# Reshaping a minibinder against a pyridoxamine 5'-phosphate oxidase domain protein

The starting design is a 78-residue helical minibinder that rests against a pyridoxamine 5'-phosphate oxidase N-terminal domain-containing protein from Alphaproteobacteria.

Target sequence: MVDHITSIDALRSIYGDPAVASIDKQLDELDFHCRTFIENSPFMVLGTVGDVSPKGDHPGFVKVLNGKTLGIPDRKGNNRLDSLKNVIVDSRVALIFFIPGINETLRVNGHGKISTDPKILKIMHANGTLPLSALIVHVEEAYLHCAKAILRSKLWNRESQYDRENLSPGATIISDHSKKDSDEYTEYYQNAMEKMLEDEGHK

Starting binder: MKSKKWKDYPKAVRILARASGPADGTAPTEEQLEAAKEIYEDQLEDPEGLSEEDIEAIKFVLENAEELMKAKVEYFNQ

Here is the predicted structure of the unmutated complex.
């Protein structure tokens, strides 16, 4: 006996047809509004098949190469590379961009490929460093997502900032999840963080 | 000759000009500018999927890069 929805028709029978305006607002390329949003965004989430990764840097770190093409720098990190490995297996990507203080978000969907083309990496040079690769996204869909989620959650409100003392330190949580000696893992985590910051340059 | 203010350039042109290097008022290095020109030249040689507006903006940036970068730097540093 099936206890969940297994077809689009069944799902649609619950919700009905989508509003025409919601369909019409979807673009198949980046218009001026989309490009402006991306250019001023310091933070986005990269979705791949089966996983998501936050990406953050200076505003405009994701480069709009034209209305069909974005470049996302991949700078040195912990070398886990989960998102890039996923793209090699299945190139579908989904992006959501945020601008702090702006309640709308921008969604961009398409296909990615990993590039080490020197000229692409050069235009992404920042703070004395080049990215190791760039994810080049061919844009298939773009649309502004309404403000309801951010308004409802009050995500940008000052009073919504959580008191860090009500959560365990990150190193403690990671140690507990890895089931390792917390003192030894805490030292490892701190050393890895220090090296990552050192590799991003001295400030 | 002609002296255009930054905001008088078409929006598509301004976005491409900002993508060629630093997003702030800093001028791109010669290496960044050359890299951006090569990227745009490659796009014009294989323009599949580009809109006519983007093709025109790319051509404009390639033809007017120095004036456009000067206008950008002046605008963002005032």
């Amino acid at each position: 006996m099936v206890d969940h929805i297994t077809s689009i028709d069944a799902l649609r029978s619950i919700y009905g047809d989508p509003a025409v305006a919601s369909i019409d607002k979807q673009l198949d390329e980046l218009d001026f509004h989309c490009r402006t949003f991306i250019e001023n965004s310091p933070f986005m989430v990269l979705g791949t098949v089966g996983d998501v990764s936050p990406k953050g840097d200076h505003p405009g770190f994701v480069k709009v190469l034209n209305g069909k093409t974005l470049g996302i720098p991949d700078r040195k990190g912990n070398n886990r590379l989960d998102s890039l490995k996923n793209v090699i297996v299945d190139s579908r990507v989904a992006l959501i961009f945020f601008i702090p203080g702006i309640n709308e978000t921008l969604r961009v969907n398409g296909h990615g490929k990993i590039s080490t083309d020197p000229k692409i990496l050069k235009i992404m040079h920042a703070n004395g460093t080049l990215p190791l690769s760039a994810l080049i996204v061919h844009v298939e869909e773009a649309y502004l997502h309404c403000a309801k989620a951010i308004l409802r959650s009050k995500l940008w409100n000052r009073e919504s900032q959580y008191d860090r003392e009500n959560l365990s330190p990150g190193a403690t949580i990671i140690s507990d999840h890895s089931k390792k000696d917390s003192d030894e893992y805490t030292e490892y985590y701190q050393n890895a963080m220090e090296k990552m910051l050192e590799d991003e340059g001295h400030k | 000759m002609k002296s255009k203010k930054w905001k008088d350039y078409p929006k598509a042109v301004r976005i491409l000009a900002r993508a060629s290097g630093p997003a702030d008022g800093t001028a791109p290095t010669e290496e960044q500018l050359e890299a951006a020109k090569e990227i745009y030249e490659d796009q014009l040689e294989d323009p599949e999927g580009l809109s006519e507006e983007d093709i025109e903006a790319i051509k404009f940036v390639l033809e007017n890069a120095e004036e456009l970068m000067k206008a950008k730097v002046e605008y963002f540093n005032q």

Binder helix 1 lies across target F32, R35, E39 and V64, and the following loop hydrogen-bonds to target K63. Helix 2 packs against target K119, I120, K122 and I123, with binder D42 salt-bridged to K119. Further along, binder Q43 and L50 meet target N66, while D54 in helix 3 pairs with target R35.

All structures and binding outcomes here are computed, not measured. Each mutant is built on and compared with the reference, the best design up to that point.

## I15F

Binder I15, in helix 1, packs against target F32, R35 and V64. Phenylalanine here probably makes a better binder, by prediction, and I15F becomes the reference. The ring keeps F32 and R35 and trades V64 for T36 and E39, while binder A12 and E53 also reach F32. A broad aromatic face likely covers this stretch of target helix more fully.

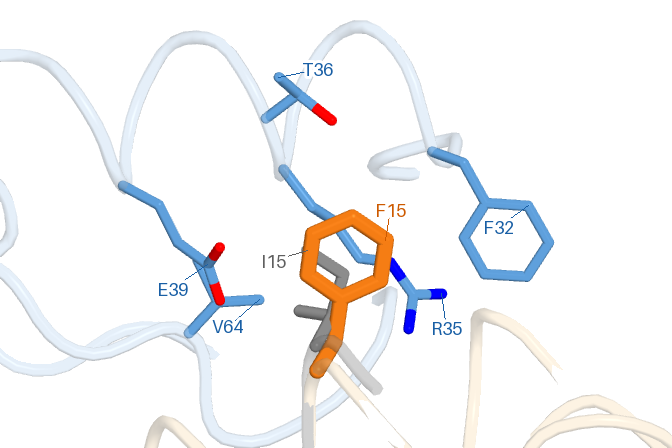
I15F beside target F32, R35, T36, E39 and V64, with the old side chain gray, the new one orange and target residues blue. Each close-up shows one of several predicted models, with close polar atoms joined by dashes; some don't hold up in repeat predictions, and the text doesn't count them.

## R18K+D46N

Binder R18, in helix 1, packs on and salt-bridges target E39; loop residue D46 has no lasting target contact. With both substitutions, predicted affinity rises, and both are carried forward. K18 preserves the packing and charge pair, and N46 stays clear of the target, so the contacts do not explain the gain.

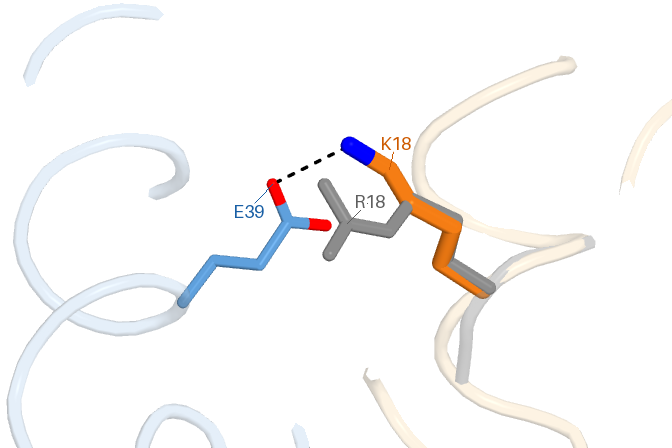
R18K beside target E39.

## K11F+A19L+Q32M

Binder K11, in helix 1, packs on target F32, and loop residue A19 grazes target K63, V64 and I123. In helix 2, binder Q32 packs on target K122 and hydrogen-bonds to the backbone of K122 and H125. In silico, this mutant's affinity declines.

F11 sits on F32, but binder A12 and F15 lose that residue. L19 finds no stable partner, and methionine cannot reproduce the glutamine's hydrogen bonds. Any of these could contribute.

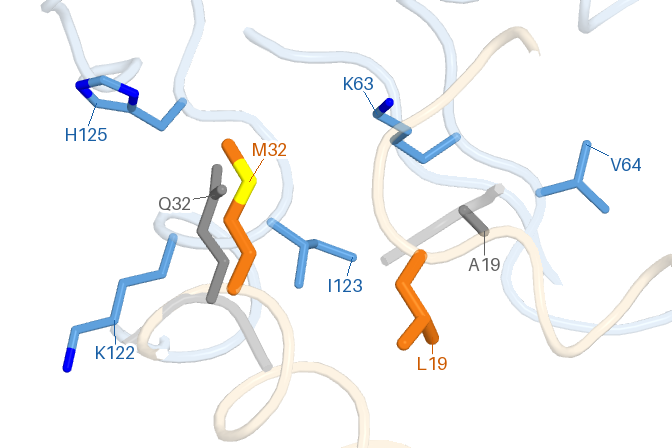
Q32M and A19L among target K63, V64, K122, I123 and H125.

## K11F

Here the helix 1 lysine that packs on target F32 is replaced alone. The modelled binder becomes weaker. F11 contacts target F32 and R35, but binder A12 loses F32, and F15 moves from F32 and T36 toward V64. The new ring appears to displace existing packing.

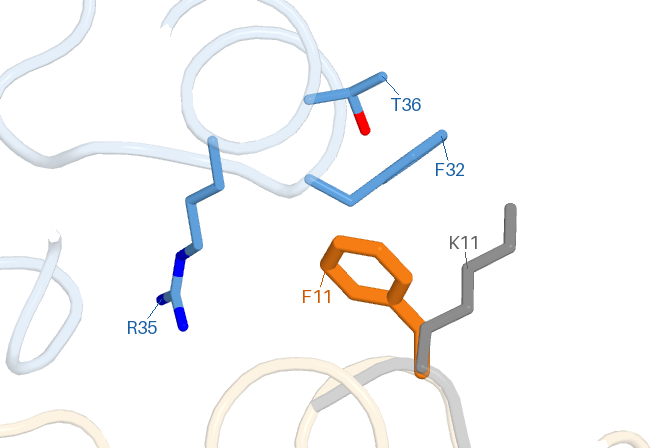
K11F beside target F32, R35 and T36.

## E31I

Consider binder E31, in helix 2, which only brushes target K122. Isoleucine here is predicted to worsen binding greatly, and no reliable pose emerges. Losing an acid near a lysine may matter, but so light a contact hardly explains the size of the effect.

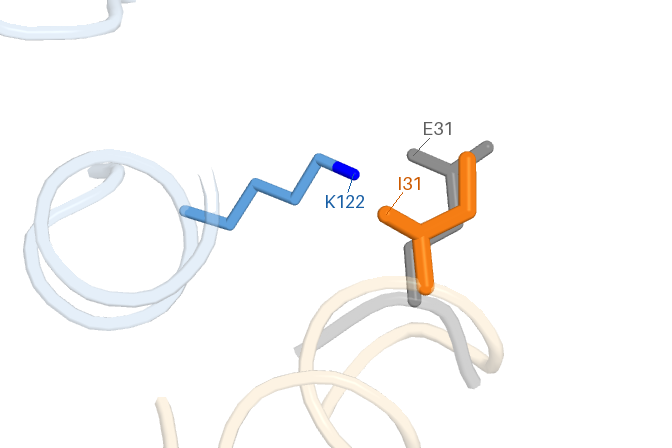
E31I beside target K122.

## G21A

Binder G21, in the loop after helix 1, makes a backbone hydrogen bond to target K63. The prediction for alanine is a probably poorer binder. The bond survives, so the contacts offer no explanation.

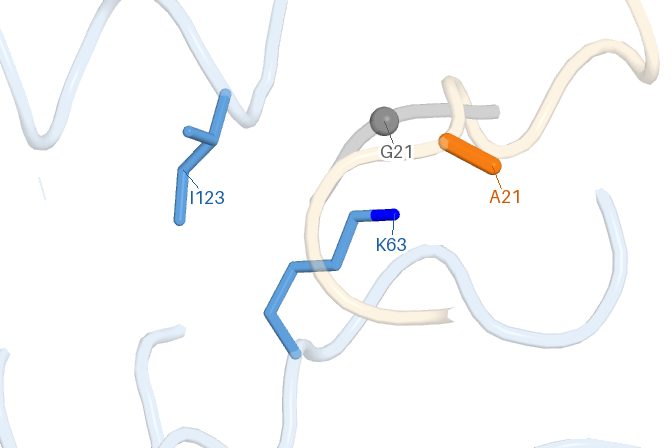
G21A beside target K63 and I123.

## A19L+E31I+Q32M

Binder A19 lightly touches target K63, V64 and I123, E31 skims K122, and Q32 bonds to the backbone of K122 and H125. After these substitutions, the model shows a loss in affinity.

L19 packs on target L65, I31 on K122 and M32 on I123, and binder P28 reaches H125. However, the Q32 hydrogen bonds go, as do binder G21's bond to K63 and K18's packing on E39. The added nonpolar contact seemingly fails to repay those losses, although E31I does permit a pose in this company.

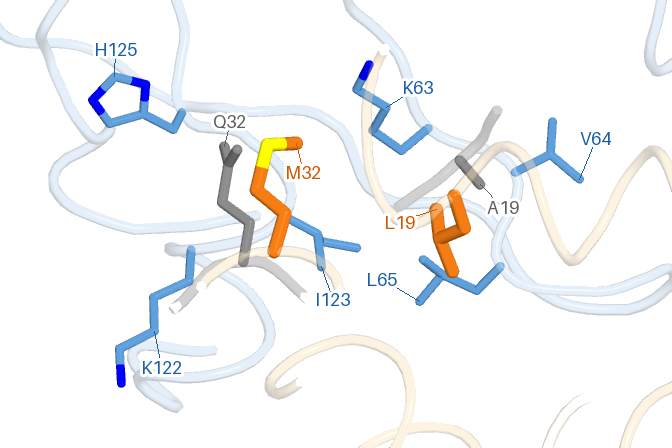
Q32M and A19L among target K63, V64, L65, K122, I123 and H125.

## K11F+A19L

Binder K11 rests on target F32, while A19 barely reaches K63, V64 and I123. Computed affinity for this pair falls below the reference. L19 packs on target L65 and I123, and binder Q43 gains contact with L65 and N66. Helix 1 rearranges as it does with K11F alone, and the leucine apparently cannot compensate.

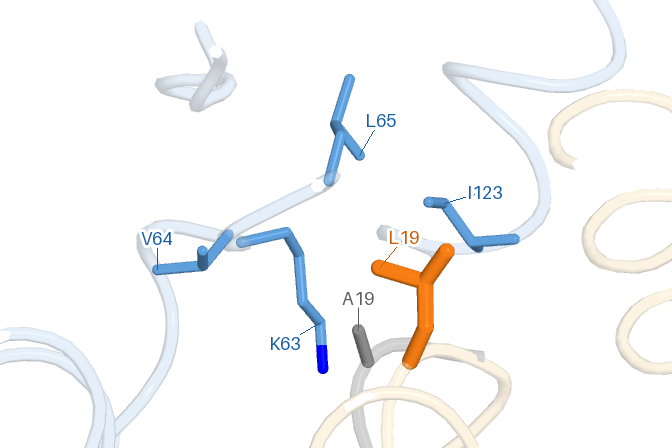
A19L beside target K63, V64, L65 and I123.

## G21D+E31I+L50I

Binder G21 bonds to target K63, E31 grazes K122, and loop residue L50 packs on N66. Once all three change, predicted binding is far weaker, with no trustworthy pose. E31I does the same alone, so this says little about its companions.

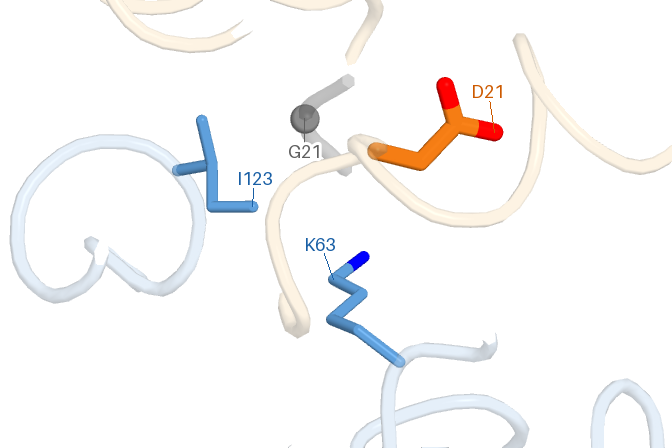
G21D beside target K63 and I123, with the mutant laid onto the earlier design's pose.

## A19G

Take binder A19 again, with its glancing contacts to target K63, V64 and I123. Glycine tends to worsen modelled binding. It still skims K63 and I123 but loses V64. The missing methyl group, or a floppier loop, could be responsible.

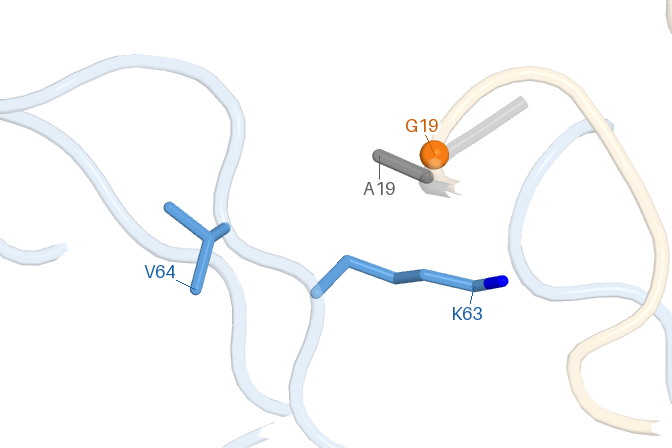
A19G beside target K63 and V64.

## F15N

Binder F15 covers target F32, R35, T36 and E39. Asparagine is expected to give a much worse binder, and the complex cannot be placed with confidence. A small polar amide presumably cannot replace the ring's broad packing surface.

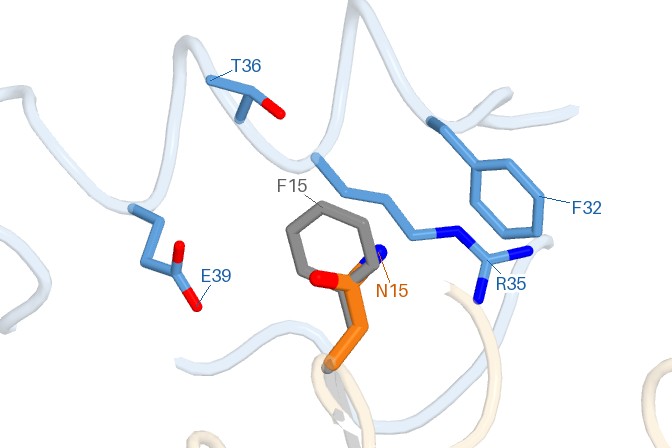
F15N beside target F32, R35, T36 and E39, with the mutant laid onto the earlier design's pose.

## K11F+A19L+G21D

Binder K11 contacts target F32, A19 brushes K63, V64 and I123, and G21 bonds to K63. After these substitutions, the binder shows a predicted gain in affinity, and all three enter the reference.

F11 packs on F32 and R35, again shifting binder F15 toward V64. L19 packs on L65 and I123, and both L19 and D21 make backbone hydrogen bonds to K63. Binder D24 now reaches target H58 and A126.

Since K11F+A19L falls short, G21D makes the difference in this background. An acid near K63 may help seat the loop, though no salt bridge is seen. Whether the other two substitutions are needed is untested.

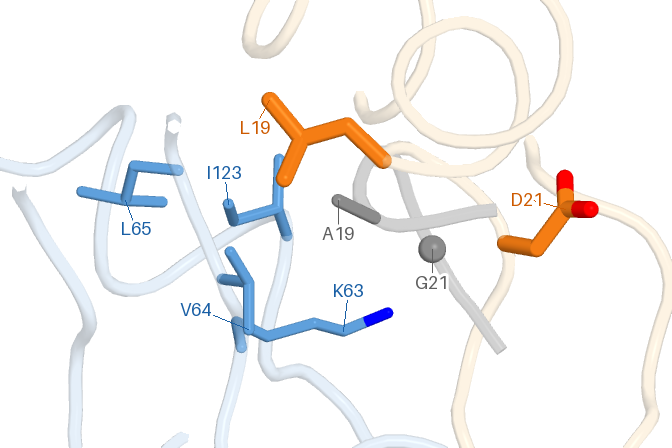
A19L and G21D beside target K63, V64, L65 and I123.

## D21E+A36W

Binder D21 bonds to target K63 through the backbone, and binder A36, in helix 2, just reaches target I123. In silico, affinity drops sharply.

E21 keeps the bond, and W36 packs on L65 and I123. Binder L19 shifts toward V64, losing I123 and its K63 bond, while D24 loses H58. The tryptophan may crowd the leucine's site, but its effect cannot be separated from that of D21E.

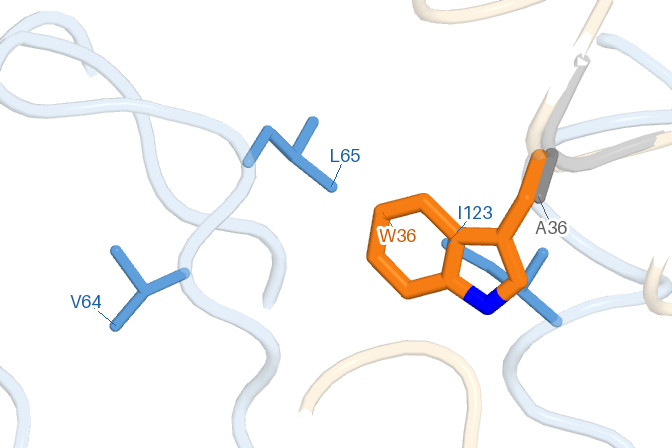
A36W beside target V64, L65 and I123.

## L19E+S51L

Binder L19 packs on target L65 and I123 and bonds to K63; loop residue S51 grazes target E29. With both replaced, the predicted complex is weaker. E19 retains the backbone bond but loses the packing, as might be expected of a charge facing aliphatic residues. That probably outweighs L51's new contacts with target E29, G67 and K68, though neither substitution is tested alone.

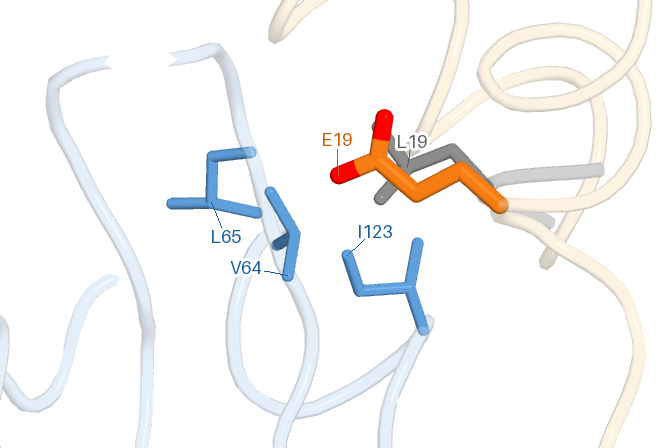
L19E beside target V64, L65 and I123.

## F15L

Consider binder F15, which now packs on target R35, E39 and V64. Leucine here lowers computed affinity. It holds R35 and V64 but misses E39, as the starting isoleucine does. Hydrophobicity alone seems insufficient without the ring's reach.

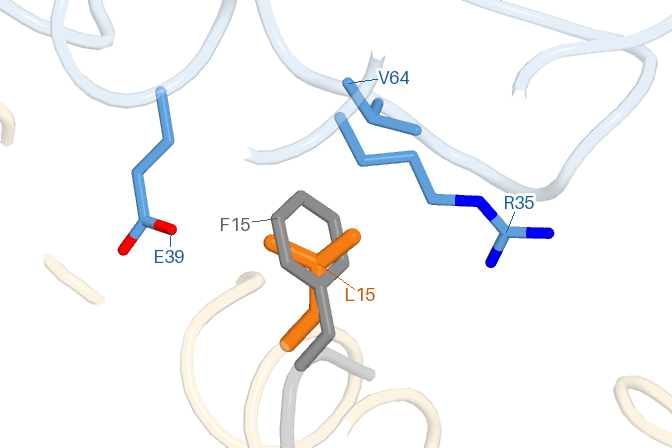
F15L beside target R35, E39 and V64.

## F15L+S51L+D54N

Binder F15 lies on target R35, E39 and V64, and S51 skims E29. Binder D54 salt-bridges R35 and hydrogen-bonds to the backbone of target G67. The prediction is a far poorer binder, with no dependable pose. The drop exceeds that of F15L alone. Neutralizing R35's partner is a plausible cause, but S51L may contribute.

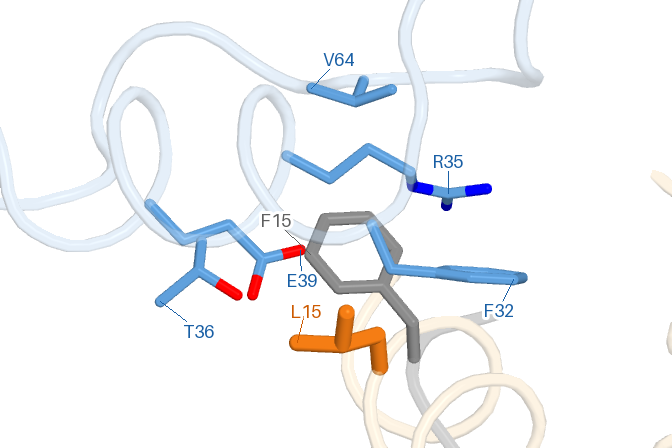
F15L beside target F32, R35, T36, E39 and V64.

## L50I

Binder L50, in the loop before helix 3, packs on target N66. After the change to isoleucine, predicted affinity improves, and the substitution is kept. I50 packs on the same residue, and binder L19 loses its bond to K63, so the contacts do not account for the gain.

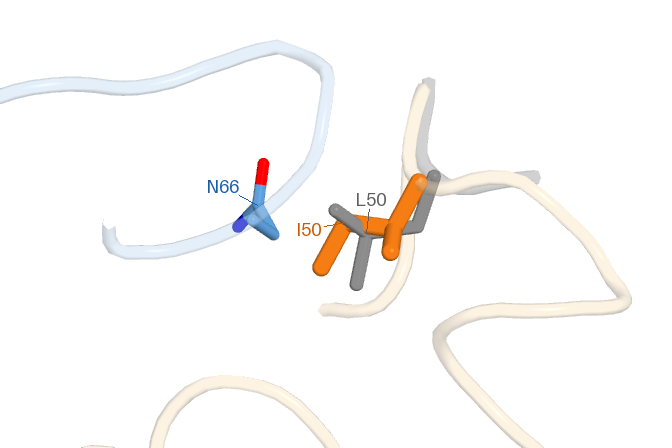
L50I beside target N66.

## What this target wants from a binder

The best design overall carries K11F+I15F+R18K+A19L+G21D+D46N+L50I. Its interface is modelled with confidence, and it is predicted to bind far better than the start.

Final binder: MKSKKWKDYPFAVRFLAKLSDPADGTAPTEEQLEAAKEIYEDQLENPEGISEEDIEAIKFVLENAEELMKAKVEYFNQ

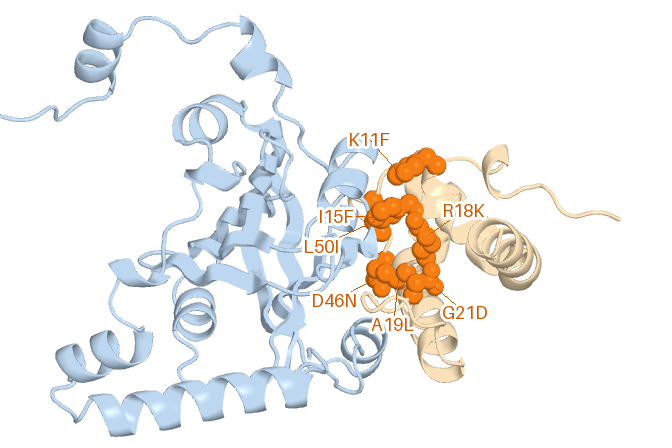
The final complex, with the target pale blue, the binder pale orange and side chains that differ from the start as orange spheres.

Along helix 1, the predictions favor phenylalanine at binder position 15, against target R35, E39 and V64, and a positive charge at 18 facing E39. Binder F11 covers target F32, but helps only as part of a combination. In the loop, the favored pairing is leucine at 19, on target L65 and I123, with aspartate at 21, backbone-bonded to K63. Binder A23 and D24 extend this contact to target F61, H58, A126 and N127.

On helix 2, the best model keeps binder A35, E38 and I39 packed around target K119, with D42 supplying the countercharge and Q32 bonding to the K122 backbone. Binder Q43 and I50 hold target N66, and the acid at 54 engages R35 and G67. Most of these positions are not varied individually.

The predictions disfavor smaller or polar residues at binder 15, glycine at 19, alanine at 21 and isoleucine at 31. With less certainty, because they appear only in combinations, they also warn against a charge at 19, bulk at 36, and removing the polar contacts at 32 or 54.